The target is Enterocin A Immunity, from Lactobacillus.

Target sequence: MKREKPKTVLLAEINACLQEPISAKEKRIFLLAKRYLEKKKYLSAIVSSLQNALTPLAIREELSDGGKKIYRLLLDPKFPGKRRFGVGIMSLFRG

Starting minibinder sequence: SEEEEERRRRRRRIRRLIKLAQLQYNKIKQIRQQLQQMEQAREEDDEDDEDAQEYYRSTLQQYRNLLRLYREILREIRRLRRQ

Co-folded model of the target and the binder:
């Protein structure tokens, strides 16, 4: 069974958000994050970059509905979930 | 009045920020637990796993970043309460 990867979930949410009315600031943030996801940057770095950019907007109440949805995903305790079999994939699950 | 409406607006903003801080705190707890599990695994036999090392460093950086952001939210709450 193939678990839905957290990068795929995040990219899908960003693509959906880009089709909604969002601010120019949000658009720049999400396009940059989309580029990082496509260039295979490490997920935790992408998430940190998004949290850095979006938290000030959340504090100032400047997030669109789409931006709020992405921001809540980043704060969801279930996201990104456990890595697929952890670091060193097969060695962690050999026991 | 306009002063009363301003006070109500500030109280709503404070309540929103408290909820945001609670969400951030819960995320920080989750990441701390992940770090503790990774630290235990490293002590047992993971020191040669480059992917484990990079994942740990990245998770540690995320933890530090979330703490900084959490403190920013708390600072804004304190600022609004002083008004």
């Amino acid at each position: 069974m193939k678990r839905e990867k957290p990068k795929t979930v995040l990219l899908a949410e960003i693509n959906a958000c880009l089709q909604e009315p969002i601010s120019a600031k949000e658009k720049r943030i999400f396009l940059l994050a989309k580029r990082y996801l496509e260039k295979k940057k490490y997920l935790s770095a992408i998430v940190s970059s998004l949290q850095n950019a979006l938290t000030p907007l959340a504090i100032r109440e400047e997030l669109s509905d789409g931006g709020k949805k992405i921001y809540r995903l980043l704060l969801d305790p279930k996201f990104p979930g456990k890595r697929r079999f952890g670091v060193g994939i097969m060695s962690l699950f050999r026991g | 009045s306009e002063e009363e409406e301003e006070r109500r607006r500030r109280r709503r903003r404070i309540r929103r920020l408290i909820k945001l801080a609670q969400l951030q705190y819960n995320k920080i707890k989750q990441i701390r637990q992940q770090l503790q599990q990774m630290e235990q695994a490293r002590e047992e036999d993971d020191e040669d796993d480059e992917d484990a090392q990079e994942y740990y460093r990245s998770t540690l950086q995320q933890y530090r970043n979330l703490l900084r952001l959490y403190r920013e939210i708390l600072r804004e709450i304190r600022r609004l309460r002083r008004q």

All structures and binding effects described here are computed rather than measured.

## Design 1: position 30

Once the binder's Q is changed to A at position 30, the predicted interaction with the target is strengthened. Q30, in the first helix, rests against target P77 and hydrogen-bonds to its backbone. Alanine loses the bond but keeps the packing, suggesting that a small nonpolar side chain is enough beside the proline ring. A30 is carried forward.

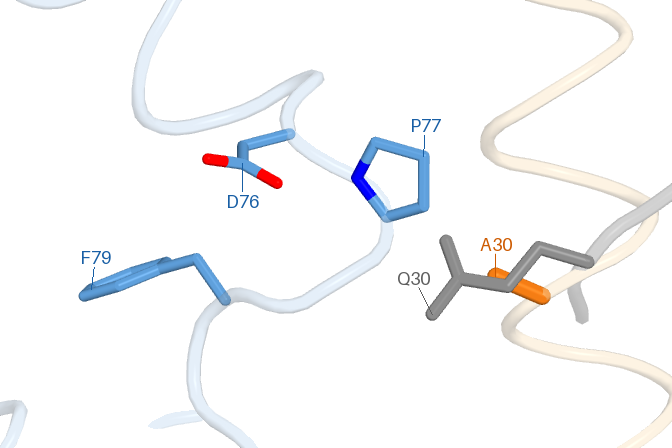
Q to A at position 30 near target D76, P77 and F79, with the old side chain gray, the new one orange and target residues blue. The close-ups each come from a single predicted structure, whose polar contacts are dashed; the description keeps to bonds found in a majority of the models.

## Design 2: position 13

With R to K at position 13, predicted affinity holds about steady against the best design so far. In the first helix, R13 hydrogen-bonds to the backbone of target I59 and forms a salt bridge with target E61. The shorter lysine only grazes both, so these bonds appear dispensable. The substitution is not kept.

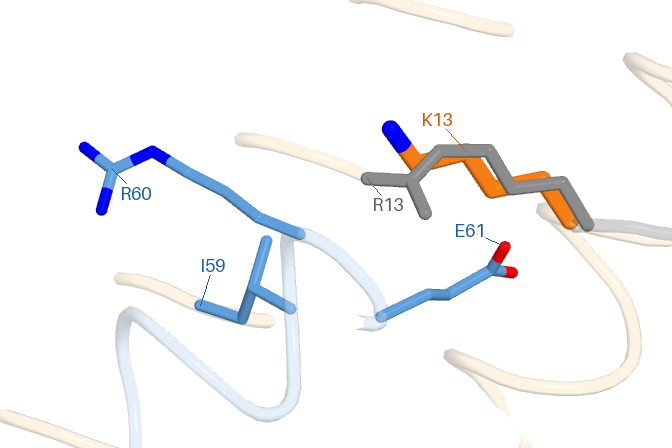
R to K at position 13, near target I59, R60 and E61.

## Design 3: positions 13 and 37

What R to K at position 13 and Q to E at position 37 do together is leave modelled binding about as it was. K13 again loses arginine's bonds, while E37 turns a marginal contact with target K82 into a salt bridge. Elsewhere, a hydrogen bond to target Y71 appears and one to target N52 disappears. Gains and losses may cancel, and neither substitution is kept.

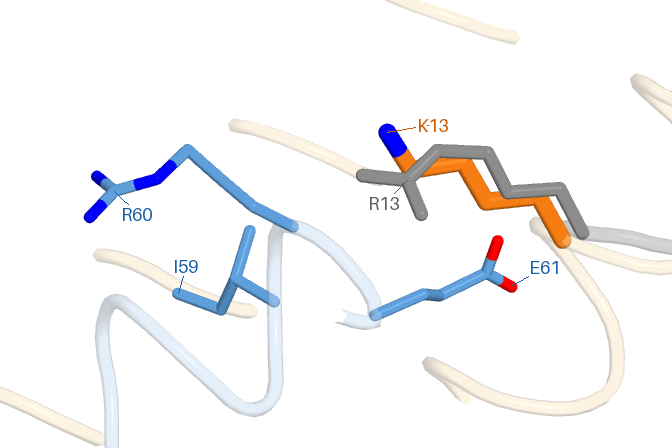
R to K at position 13, one of the paired substitutions, near target I59, R60 and E61.

## Design 4: position 18

If the binder takes I to E at position 18, its complex is expected to form about as readily. Neither side chain makes a lasting target contact from this first-helix position, which probably explains why a charge is tolerated. I18 stays.

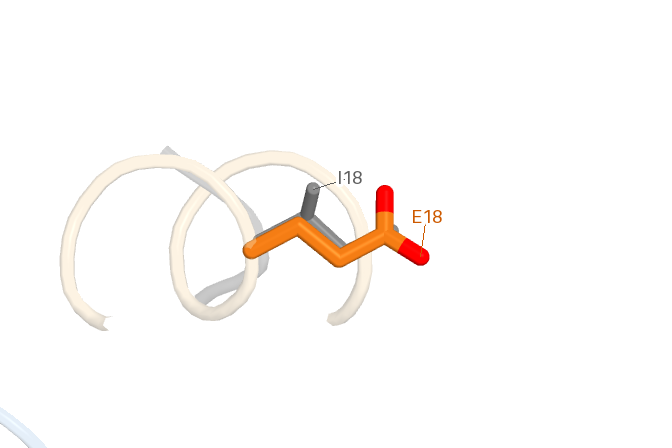
I to E at position 18, with no target residue close enough to draw.

## Design 5: position 20

Set against the best design so far, the variant with L to F at position 20 is predicted to bind far more weakly. Binder L20 lies against target Y71, whereas the variant cannot be placed reliably on the target. The rigid ring may be too bulky for a space that suits leucine, and L20 stays.

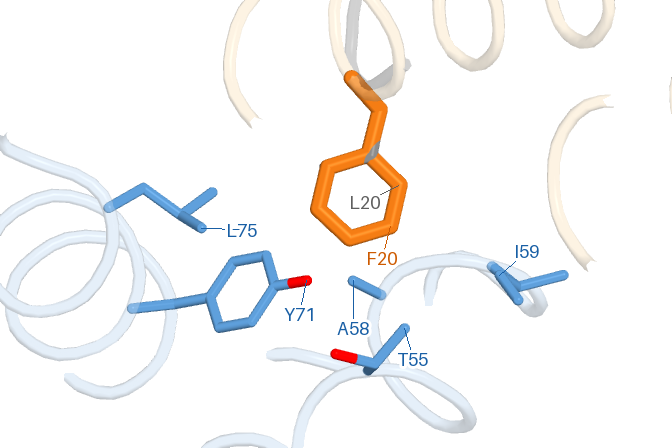
L to F at position 20, overlaid on the earlier pose near target T55, A58, I59, Y71 and L75.

## Design 6: positions 23 and 69

Once L to H at position 23 and L to Y at position 69 are made, the predicted interaction is severely undermined. Binder L23 only brushes target L75, while L69, in the second helix, sits against target Q51 and T55. The variant has no dependable binding arrangement. Polar rings may fit these leucine sites poorly, but their effects cannot be separated, and both are dropped.

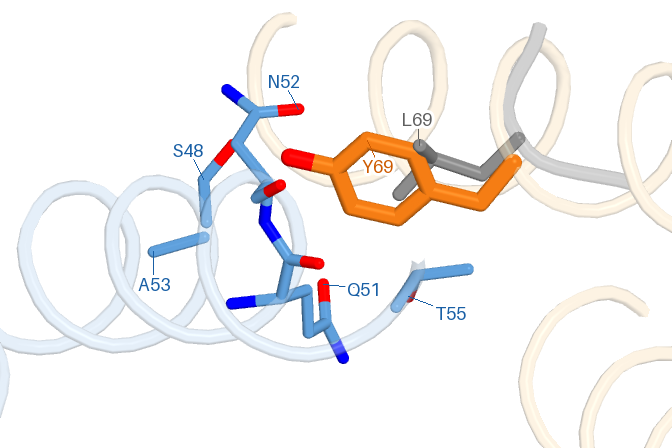
L to Y at position 69, overlaid on the earlier pose near target Q51, N52 and T55.

## Design 7: positions 37 and 76

Under Q to N at position 37 and E to R at position 76, computed affinity falls sharply. Binder Q37 scarcely reaches target K82, and binder E76 leans on target I59. The variant's placement is uncertain, leaving it unclear whether the shorter amide, the charge reversal or both are responsible. Neither is kept.

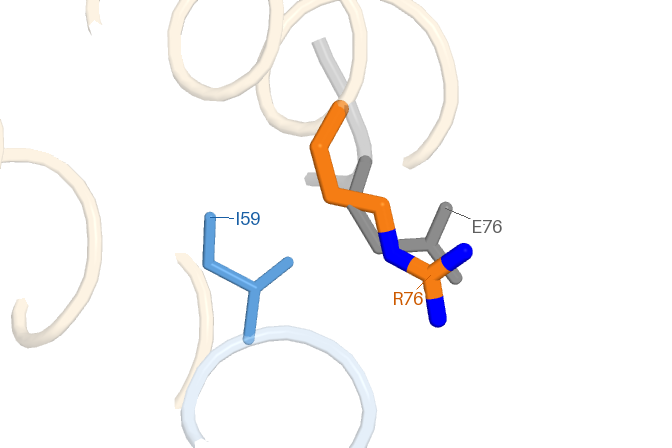
E to R at position 76, near target I59.

## Design 8: position 66

The effect of L to F at position 66 is to reduce predicted binding. Phenylalanine keeps leucine's contact with target Q51 and adds target V47, but neighbouring binder N65 loses its hydrogen bond to target S48. The larger ring may disturb the local fit of the second helix. L66 stays.

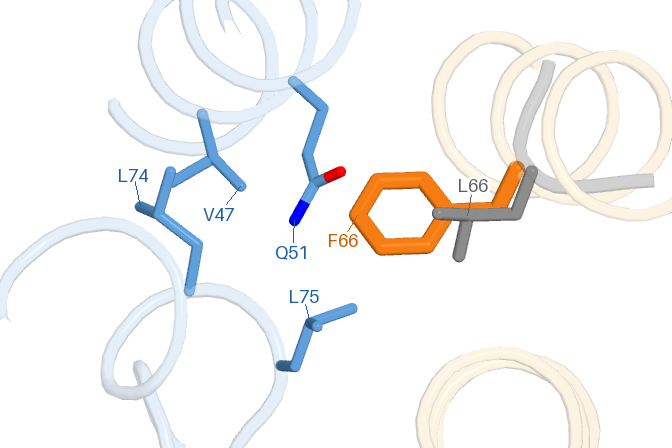
L to F at position 66, near target V47, Q51, L74 and L75.

## Design 9: positions 55 and 62

If the binder undergoes Y to D at position 55 and Q to E at position 62, its complex is expected to form far less readily. Y55 lies against target R83 and F85, whereas D55 only skims target G86. E62 trades glutamine's contact with target S48 for a salt bridge to target R83 and packing against target M90. The binder sits differently, so the new charge pair may come at the expense of the overall fit. Both substitutions are dropped.

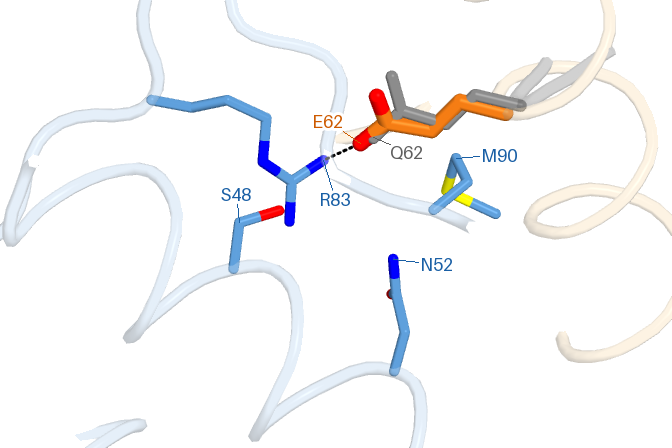
Q to E at position 62, with the old binder overlaid on the new pose near target S48, N52, R83 and M90.

## Design 10: positions 13 and 34

Compared with the best design so far, the variant with R to Y at position 13 and Q to Y at position 34 has much weaker predicted binding. Tyrosine cannot replace arginine's salt bridge to target E61, while binder Q34 has only a glancing contact with target G81 to lose. No reliable complex emerges to show which change matters, and neither is kept.

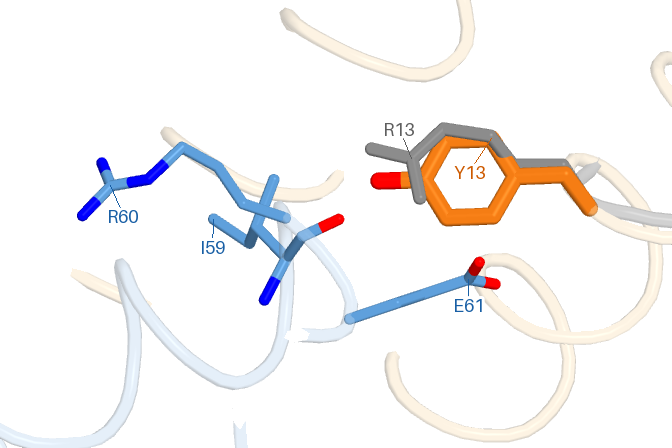
R to Y at position 13, overlaid on the earlier pose near target I59, R60 and E61.

## Design 11: position 13

Once R to W at position 13 is made, the modelled interaction is greatly weakened, and the binder's placement becomes uncertain. Lysine gives up the bonds to target I59 and E61 without a clear penalty, so tryptophan's bulk or lack of charge is a likelier cause than losing those bonds. R13 stays.

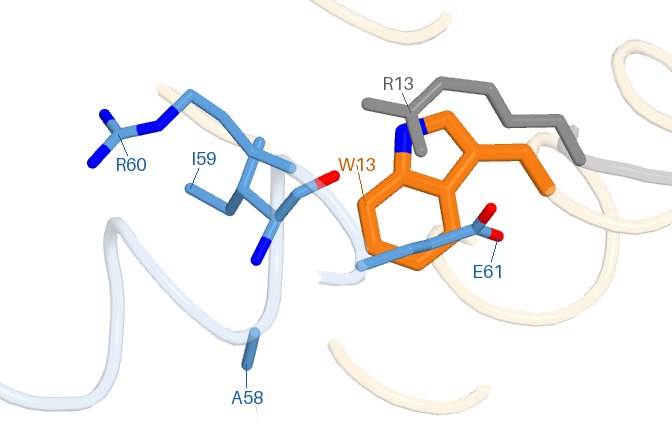
R to W at position 13, overlaid on the earlier pose near target A58, I59, R60 and E61.

## Design 12: positions 23 and 55

Under L to E at position 23 and Y to D at position 55, predicted affinity is roughly unchanged. E23, like leucine, hardly meets target L75, and D55 contacts target Y42 instead of R83 and F85. This tolerance suggests that the loss in design 9 involves E62, alone or combined with D55. Neither substitution is kept.

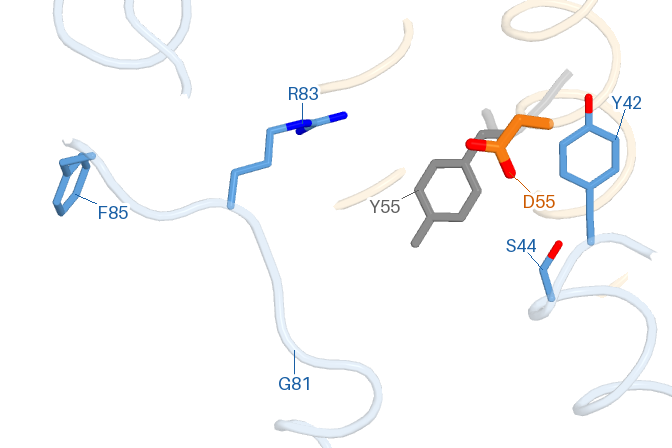
Y to D at position 55, near target Y42, R83 and F85.

## Design 13: positions 66 and 68

What L to F at position 66 and R to K at position 68 do is greatly reduce predicted binding. F66 again reaches target V47, while binder Q62 and N65 lose contact with target S48. K68 also lacks arginine's hydrogen bond to target N52. The loss exceeds that with F66 alone, suggesting that this bond helps, at least alongside F66. Both are dropped.

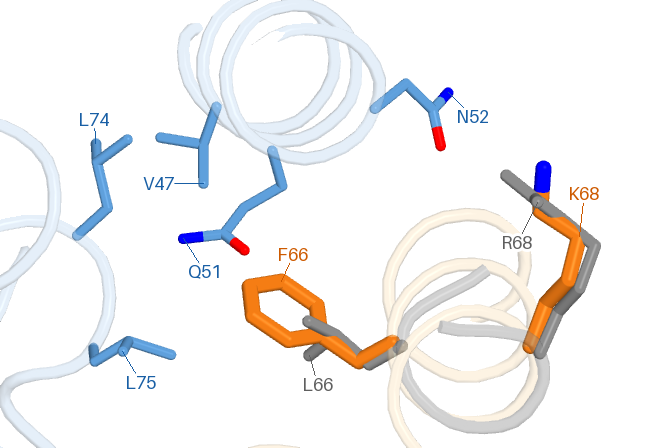
L to F at position 66 and R to K at position 68, near target V47, Q51 and N52.

## Design 14: position 72

If the binder takes E to K at position 72, the complex is expected to form about as readily. Lysine settles against target I59, which glutamate only grazes, and binder L20 gains contact with target A58. Lost contacts with target S48 and F85 may offset these gains. E72 stays.

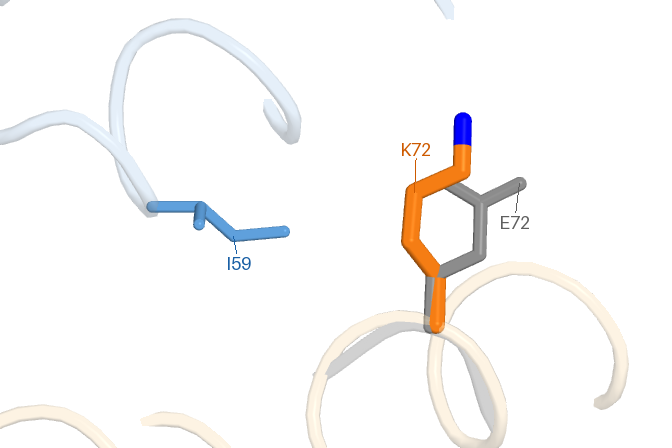
E to K at position 72, near target I59.

## Design 15: positions 13 and 73

Against the best design so far, the variant with R to K at position 13 and I to V at position 73 is predicted to bind more tightly. K13 keeps the backbone hydrogen bond to target I59 but not the salt bridge to target E61. V73 retains contact with target I59 and releases target T55, while binder Q24 gains packing against target L75. Since K13 alone is neutral, the gain probably involves valine, whose smaller size may ease the fit. Both are carried forward.

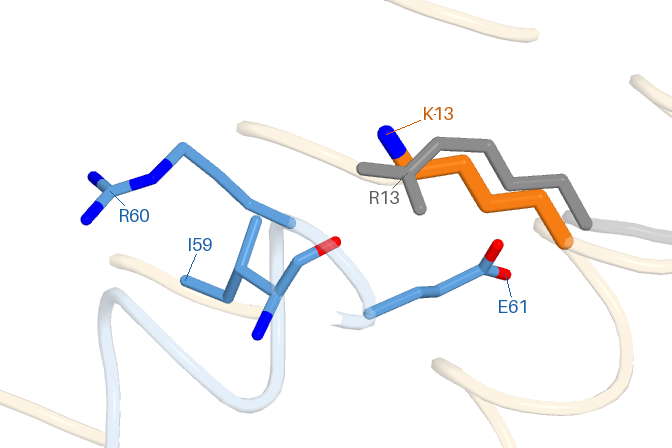
R to K at position 13, shown with target I59, R60 and E61.

## Design 16: positions 59 and 72

Once T to V at position 59 and E to L at position 72 are made, the predicted interaction remains about as in the best design so far. Neither original residue steadily contacts the target, and the replacements only brush target S44 and I59, respectively. They probably bury too little nonpolar surface to help, and neither is kept.

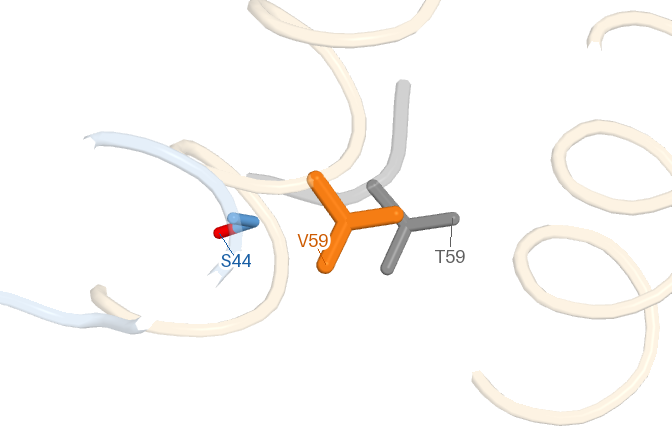
T to V at binder position 59, near target S44.

## Design 17: position 17

With L to R at position 17, predicted affinity goes down. Arginine still lies against target I59, but binder K13 and E76 lose their contacts with that residue. A long, charged side chain may disrupt the cluster around this hydrophobic spot. L17 stays.

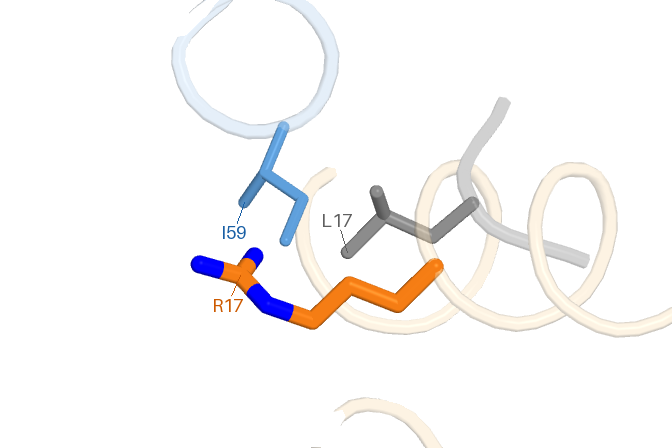
L to R at position 17, near target I59.

## What the predictions favor

The best design overall is design 15, with Q to A at position 30, R to K at position 13 and I to V at position 73. Its interface is confidently modelled, and its predicted binding is far better than that of the starting design.

Final sequence: SEEEEERRRRRRKIRRLIKLAQLQYNKIKAIRQQLQQMEQAREEDDEDDEDAQEYYRSTLQQYRNLLRLYREVLREIRRLRRQ

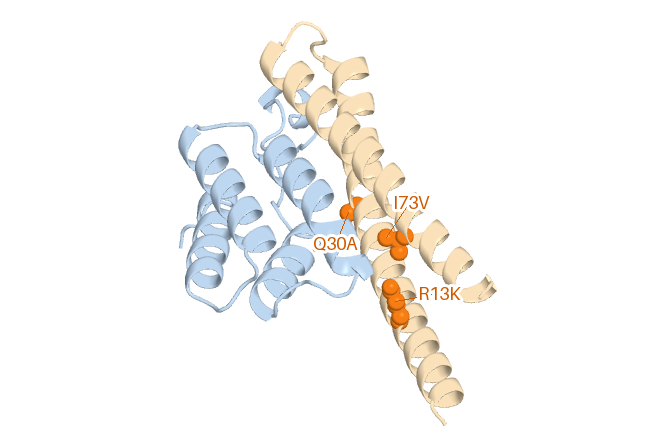
The final complex, with the target pale blue, the binder pale orange and side chains that differ from the start as orange spheres.

The predictions favor aliphatic binder residues along the interface: L17 and V73 against target I59, L20 against target Y71, A30 against target P77, and L69 against target Q51, N52 and T55. Polar contacts accompany them, with binder K13 and R16 engaging target I59 and E61, and binder N65 and R68 bonding to target N52. Binder K27 bonds to the target backbone at D76 and F79, and binder S58 to target S44, though neither position is varied. Binder positions 18, 23, 55, 59 and 72 tolerate at least some changes.

Position 13 appears to prefer a flexible, positive side chain. The predictions argue against aromatic rings at binder positions 13, 20 and 66 and against arginine at position 17, favoring a compact fit over added bulk.